Side-chain substitutions in a minibinder against a Phellinidium pouzarii peptidase

The surface that the binder covers is mostly β-strand, with nonpolar and aromatic side chains at its centre and lysines and arginines around its rim. It belongs to a peptidase A2 domain-containing protein from Phellinidium pouzarii, and the binder is a helical protein of 74 residues. All structures and outcomes below are computed predictions, unverified by measurement.

Target sequence: MRIPVQVKVYGQTVLSNALIDSGAEGKFIDSKFVTKHRIPVRKLVKPIPVHNVDGTPNQNGTITHYTLRPLLFGNKLTMAFLLVTSLGKEDIILGLPWLKQRNPLINWKEGTISIR

Starting binder: MSLIEQLESLLNRVRNGEFDSAVEAFEALQELADDIYEEYGIDASDLEDEFLLYFSDDPEVVIEYIEIILSLIQ

Folding the sequences together gives this model.
Amino acid sequence: MRIPVQVKVYGQTVLSNALIDSGAEGKFIDSKFVTKHRIPVRKLVKPIPVHNVDGTPNQNGTITHYTLRPLLFGNKLTMAFLLVTSLGKEDIILGLPWLKQRNPLINWKEGTISIR
Amino acid sequence: MSLIEQLESLLNRVRNGEFDSAVEAFEALQELADDIYEEYGIDASDLEDEFLLYFSDDPEVVIEYIEIILSLIQ
């Protein structure tokens, strides 16, 4: 399920979609999307190692940066930490931590999500 | 004190190193989250689990967080 999101950047707004994925253990933003839109990032004090499913270190290896952004979902403005990594074709992935914290109302038939 | 004044005071306290840890600074910010939501419609309450996991050694995160909130409401 993908939902529209507006990313607030220094009084500018970047329109995107977020993939809601309960199988993801974090909140993530794509590195190419960050570069394209000049989204400000900061370096993590503790880099986060990324491991392949087999437990070996991933060759793209370590998440080193994050962004803290206001995200607007419809009329609901929330603060979000997003870890910068490569997401393939997705711009933003909101995983289980986001679902647990927001506990949103999901309408599977309409494909919509309501932030409480 | 107004909520803006409370946020500015907290920002100065974090910048001046008045908290024993980034976690304590973040907890102080989270005590204002309901007021921030009620007065300005900004939900700043969604960060505790991630803060403990990734940011607990980084007081600059709390500074940036407060600065972004202030930029949205001023």

In the starting model, the backbone of binder Asp43, in the loop after helix 2, hydrogen-bonds to that of target Leu77 and Met79. Binder Phe55 and helix 4 cover the central patch, including target Tyr66, Leu68 and Phe81. Each variant is made from the incumbent, the best design so far, and compared with it.

1. If the binder takes on Tyr37→Glu/Ala44→Ile, its engagement with the target will likely be enhanced. In helix 2, a tyrosine that grazes target Lys76 gives way to a carboxylate that forms a salt bridge with it. Loop residue 44 only brushes target Met79 before and after, although binder Ile42 now rests on target Leu77 and binder Asp43 also pairs with target Lys76. Neither substitution can be credited alone, and both are carried forward.

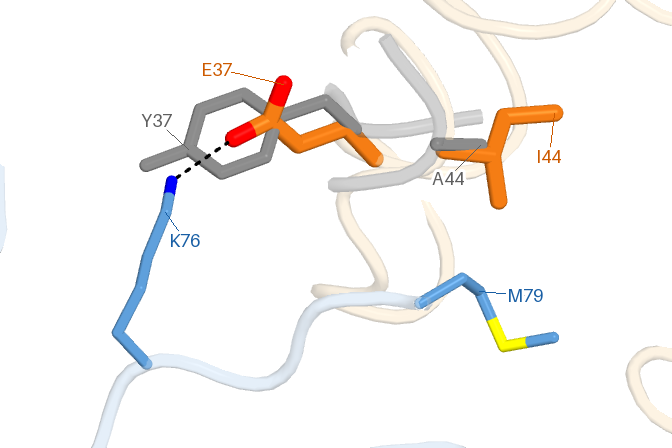
Tyr37→Glu/Ala44→Ile near target Lys76 and Met79, with old side chains in gray, new ones in orange and target residues in blue. Throughout, dashed lines are the polar contacts of just the one model drawn; the discussion ignores those that don't recur across predictions.

2. Introducing Val61→Ile decreases the binder's predicted affinity. In helix 4, valine touches target Phe81, and isoleucine also reaches target Tyr66 and Leu68. Binder Glu64, however, loses its hydrogen bond to target Tyr66, and binder Ser71 leaves target Tyr10. The added contact may come at the expense of the helix's fit, and the incumbent stays.

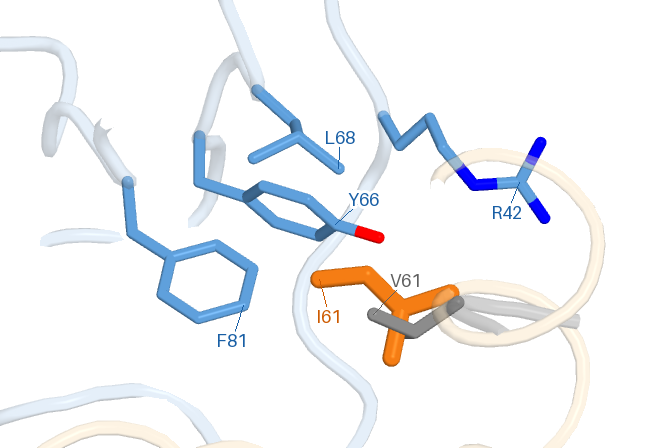
Val61→Ile with target Arg42, Tyr66, Leu68 and Phe81.

3. With Phe55→Tyr/Glu60→Pro, the binder likely ranks far below the incumbent. Loop residue Phe55 lies against target Leu44, Tyr66 and Phe81, whereas tyrosine merely skims target Val45. Proline, in helix 4, gives up a marginal contact with target Arg42. A hydroxyl may be hard to bury in this patch, and proline may distort the helix, but the effects cannot be separated.

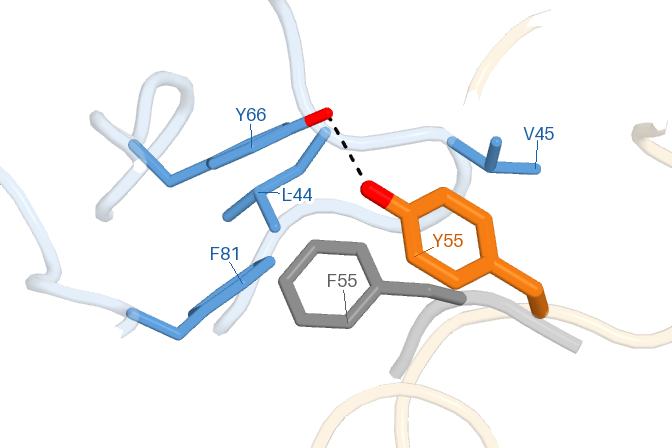
Phe55→Tyr with target Leu44, Val45, Tyr66 and Phe81.

4. The variant Asp43→Pro is predicted to bind far more weakly than the incumbent. The loop aspartate pairs with target Lys76 and Arg102, rests on target Thr78 and makes the backbone hydrogen bonds to target Leu77 and Met79. Proline retains only a glancing contact with target Leu77. Having neither a charge nor an amide hydrogen, it probably cannot hold the loop against the strand.

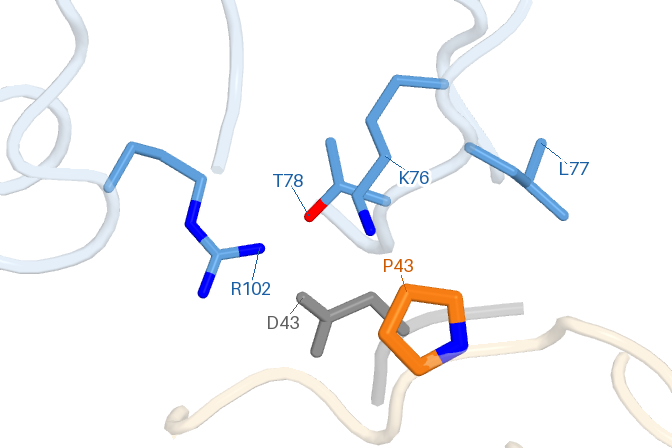
Asp43→Pro with target Lys76, Leu77, Thr78 and Arg102.

5. If the binder takes on Tyr54→Arg/Glu60→Ile, its engagement will likely be severely impaired. Tyr54, in helix 3, leans on target Ile48, while its replacement lies against target Arg42, bringing like charges together. Isoleucine at 60 finds no lasting partner, and binder Glu50 loses its links to target Lys27 and Gln101. Repulsion is a plausible cause, though the loss of Glu60 may contribute.

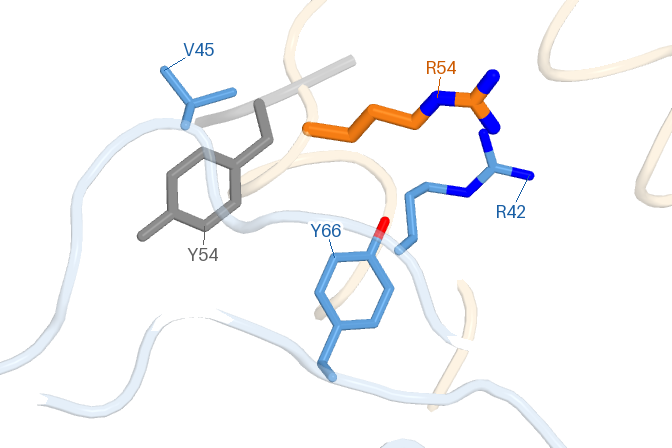
Tyr54→Arg with target Arg42, Val45 and Tyr66, the old binder laid onto the new pose.

6. Introducing Asp58→Asn leaves the predicted affinity about the same. This loop residue stays against target Val45, but the neutral amide forfeits the salt bridge to target Arg42. That peripheral ion pair appears to contribute little, and the incumbent is retained.

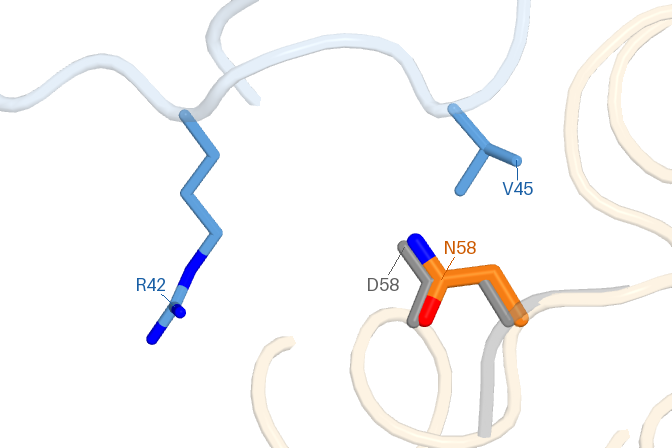
Asp58→Asn with target Arg42 and Val45.

7. With Leu47→Asn, the binder likely ranks above the incumbent. The loop leucine lies on target Met79, Ala80 and Phe81. Asparagine keeps the last of these contacts and hydrogen-bonds to target Lys27 and the backbone of target Met79, while binder Ile44 and Tyr65 settle onto target Met79 and Phe81, respectively. An amide probably suits this site because it satisfies polar groups that leucine cannot. This variant becomes the incumbent.

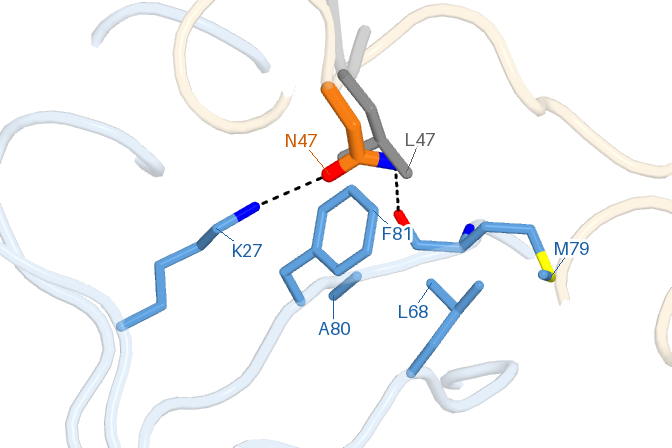
Leu47→Asn with target Lys27, Leu68, Met79, Ala80 and Phe81.

8. The variant Asp43→Pro/Asp58→Gln is expected to bind far more weakly than the incumbent. Proline sits on target Leu77 without the aspartate's backbone hydrogen bonds or salt bridges, and glutamine keeps target Val45 but releases target Arg42. Since proline alone is damaging in variant 4, and removing the charge at 58 is tolerated in variant 6, position 43 is the likelier cause.

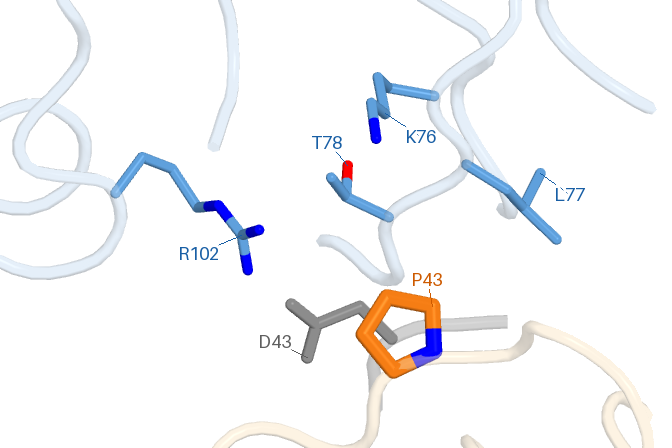
Asp43→Pro with target Lys76, Leu77, Thr78 and Arg102.

9. If the binder takes on Ile42→Lys/Leu72→Lys, its engagement will likely be greatly impaired. In the incumbent, loop residue Ile42 covers target Leu77, and Leu72 in helix 4 covers target Pro70. The variant has no reliably predicted placement, so its contacts are unknown. Lysines would be expected to suit neither these nonpolar partners nor the positive rim.

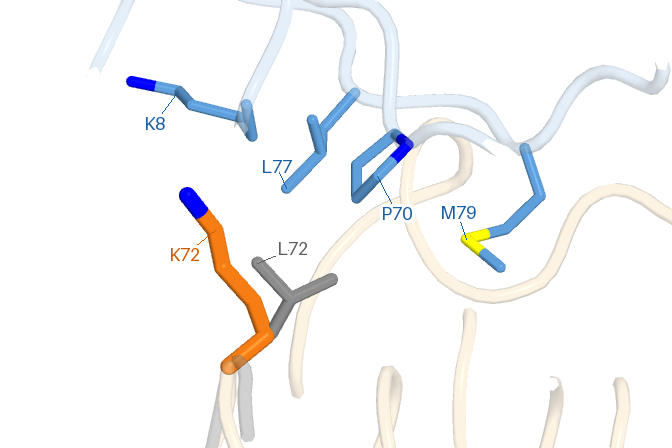
Leu72→Lys with target Lys8, Pro70, Leu77 and Met79, the variant laid onto the earlier design's pose.

10. Introducing Asp43→Glu/Tyr54→Met sharply decreases the predicted affinity. Glutamate preserves the backbone pairing and hydrogen-bonds to target Thr78, but loses the salt bridges to target Lys76 and Arg102. Methionine exchanges target Ile48 for target Leu44 and Leu83, and the binder shifts on the surface. Either substitution may be responsible, but the backbone pairing alone is evidently insufficient.

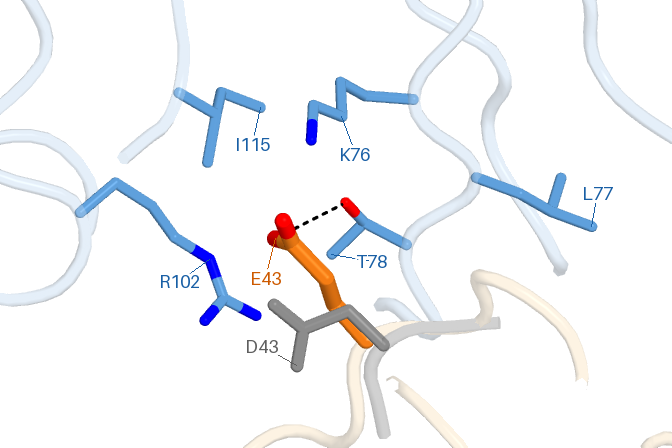
Asp43→Glu with target Lys76, Leu77, Thr78, Arg102 and Ile115.

11. With Val61→Phe, the binder likely ranks alongside the incumbent, which stays. The ring extends valine's contact with target Phe81 to target Tyr66 and Leu68, while binder Asp58 leaves target Arg42 and Val45. Isoleucine reaches the same residues in variant 2 yet fares worse, a difference that neither bulk nor these contacts explain.

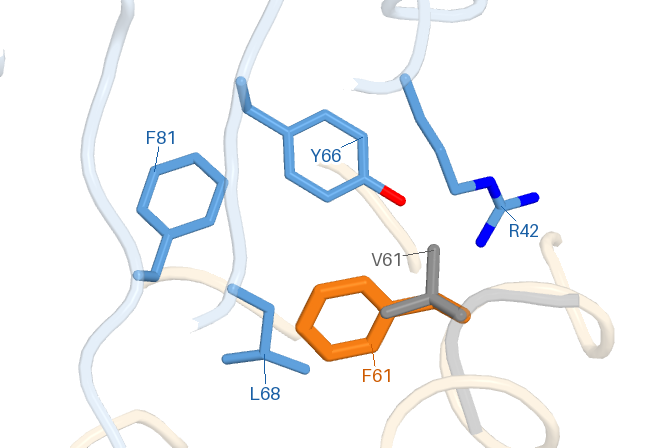
Val61→Phe with target Arg42, Tyr66, Leu68 and Phe81.

12. The variant Tyr54→Phe is predicted to bind about as strongly as the incumbent and is not adopted. Either ring rests on target Ile48, which suggests that the hydroxyl is dispensable at this nonpolar contact.

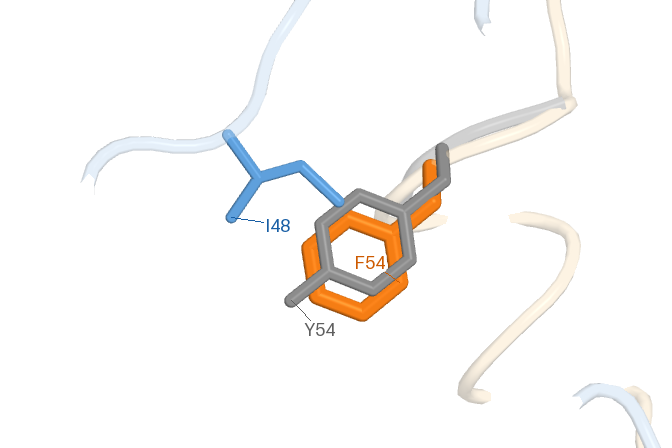
Tyr54→Phe with target Ile48.

13. If the binder takes on Asp46→Gln/Ser71→Val, its engagement will likely be preserved. Loop residue 46 stays against target Gln101 and trades its salt bridge with target Arg102 for a backbone hydrogen bond to that glutamine. In helix 4, valine lacks serine's contact with target Tyr10. Neither lost interaction seems essential, and the incumbent stands.

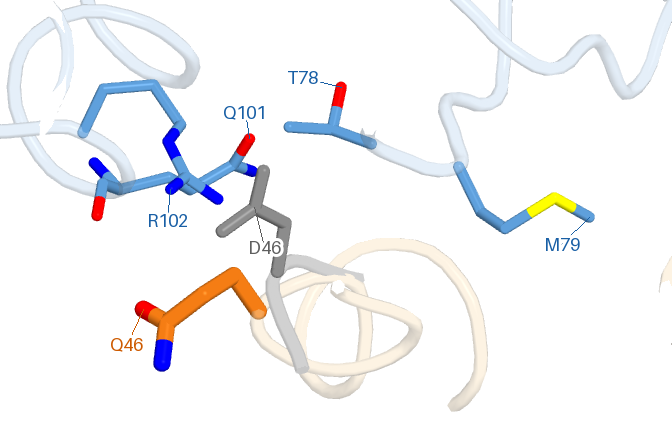
Asp46→Gln with target Thr78, Met79, Gln101 and Arg102.

14. Introducing Phe55→Val leaves the predicted affinity essentially unchanged and is not carried forward. Valine no longer reaches target Leu44 but still meets target Tyr66 and Phe81, and binder Tyr54 moves onto the latter. Taken with variant 3, this suggests that nonpolar character matters more here than an aromatic ring.

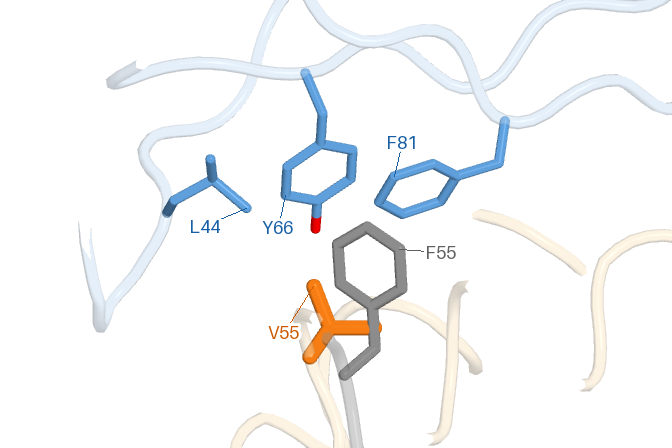
Phe55→Val with target Leu44, Tyr66 and Phe81.

15. With Glu37→Tyr/Asp46→Gly, the binder likely ranks level with the incumbent, which remains. The restored tyrosine hydrogen-bonds to target Lys76 in place of the salt bridge. Glycine gives up the side-chain contacts with target Gln101 and Arg102, but its backbone bonds to the glutamine. Hydrogen bonds may be adequate replacements at these rim positions.

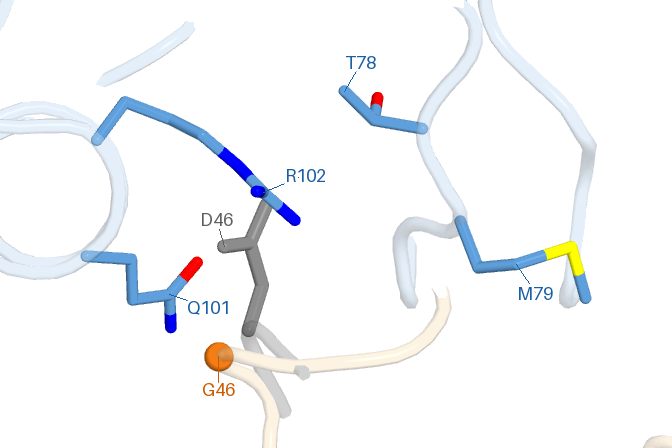
Asp46→Gly with target Thr78, Met79, Gln101 and Arg102.

16. The variant Ile42→Pro/Glu50→Leu is expected to bind far more weakly than the incumbent. Glu50, in helix 3, forms a salt bridge with target Lys27 and a hydrogen bond with target Gln101, whereas leucine makes no stable contact. Proline still covers target Leu77, but binder Asp43 withdraws from target Lys76 and Thr78. The lost polar contacts, a distorted loop or both could account for the decline.

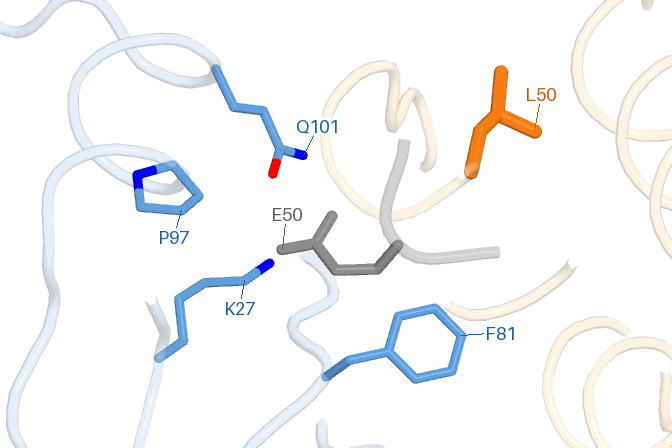
Glu50→Leu with target Lys27, Phe81, Pro97 and Gln101.

17. If the binder takes on Glu37→Ile, its engagement will likely be maintained, so the incumbent is kept. Isoleucine has no persistent partner, and target Lys76 loses its salt bridges to binder residues 37 and 43. These pairs therefore seem dispensable, which hints that the gain in variant 1 owes something to Ile44, although that substitution is never tested alone.

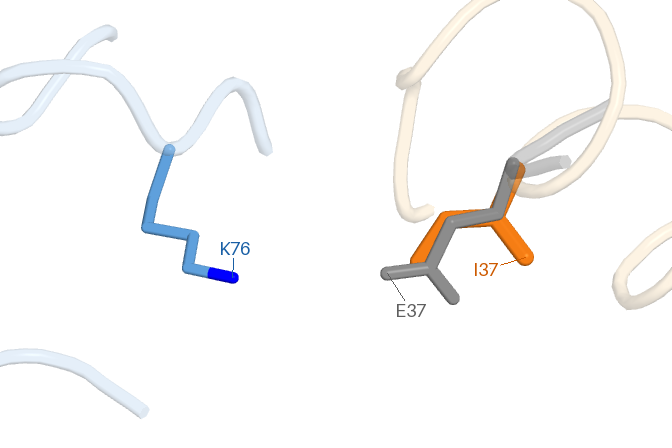
Glu37→Ile with target Lys76.

18. Introducing Ile42→Met has no clear effect on the predicted affinity, and the incumbent holds. Methionine covers target Leu77 as isoleucine does, although binder Asp43 loses its salt bridge to target Lys76 and its contact with target Thr78. A flexible hydrophobic side chain apparently serves as well as a branched one.

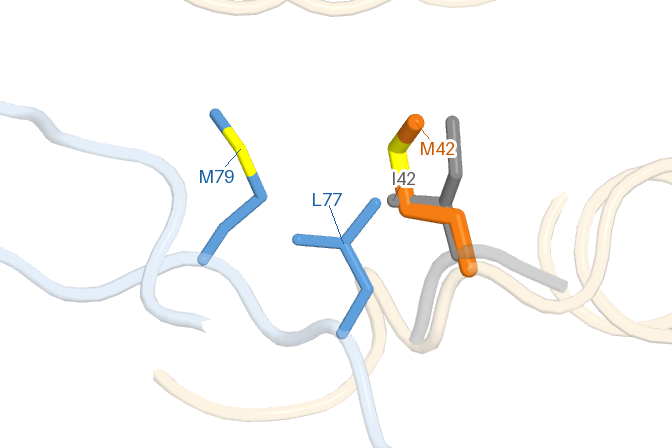
Ile42→Met with target Leu77 and Met79.

19. With Asp46→Gly/Tyr65→Phe, the binder likely ranks alongside the incumbent and does not replace it. Glycine again swaps the contacts with target Arg102 for a backbone hydrogen bond to target Gln101. In helix 4, phenylalanine covers target Leu68, Met79 and Phe81 just as tyrosine does, so the ring appears sufficient.

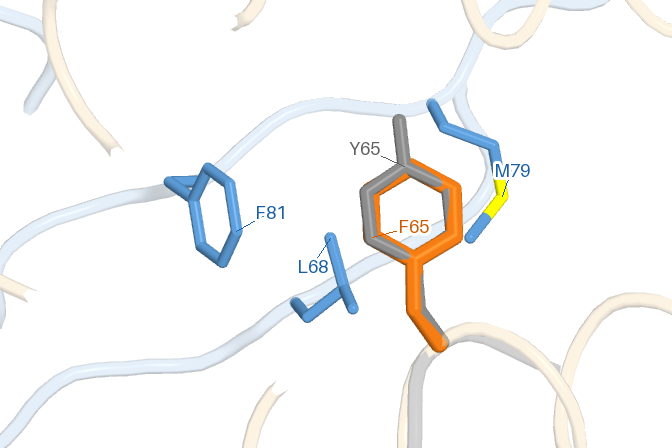
Tyr65→Phe with target Leu68, Met79 and Phe81.

The best design overall is variant 7, which carries Tyr37→Glu/Ala44→Ile/Leu47→Asn. It is predicted to bind far better than the starting design, and its interface is modelled with confidence.

Final binder: MSLIEQLESLLNRVRNGEFDSAVEAFEALQELADDIEEEYGIDISDNEDEFLLYFSDDPEVVIEYIEIILSLIQ

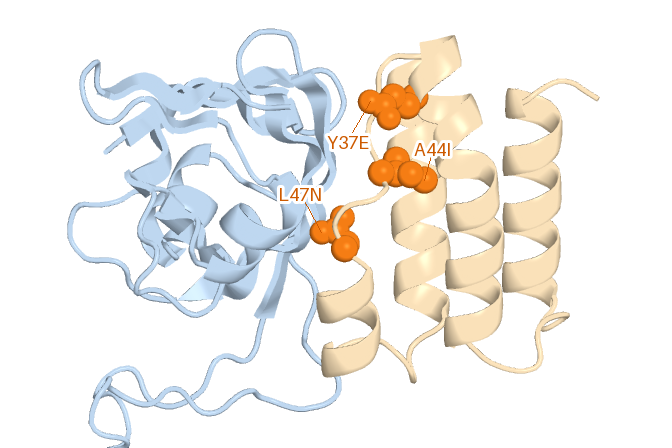
The whole final complex, with the target in pale blue, the binder in pale orange and the side chains that differ from the start as orange spheres.

The predictions favor a binder whose loop lies along the target's Leu77–Met79 strand, with aspartate at 43, hydrophobic residues at 42 and 44, and asparagine at 47 bonding to target Lys27 and the strand backbone. They favor nonpolar cover of the central patch, with phenylalanine or valine at binder positions 55 and 61 and an aromatic ring at 65, as well as a ring at 54 against target Ile48. Binder Glu50, Glu60 and Leu72 are best retained, although each is changed only together with another residue. Binder positions 37, 46 and 58 tolerate the loss of their charge.

The predictions disfavor proline at 43 and, less strongly, isoleucine at 61. On the weaker evidence of paired substitutions, they also argue against positive charge at 42, 54 or 72, proline at 42 or 60, glutamate at 43, methionine at 54 and tyrosine at 55.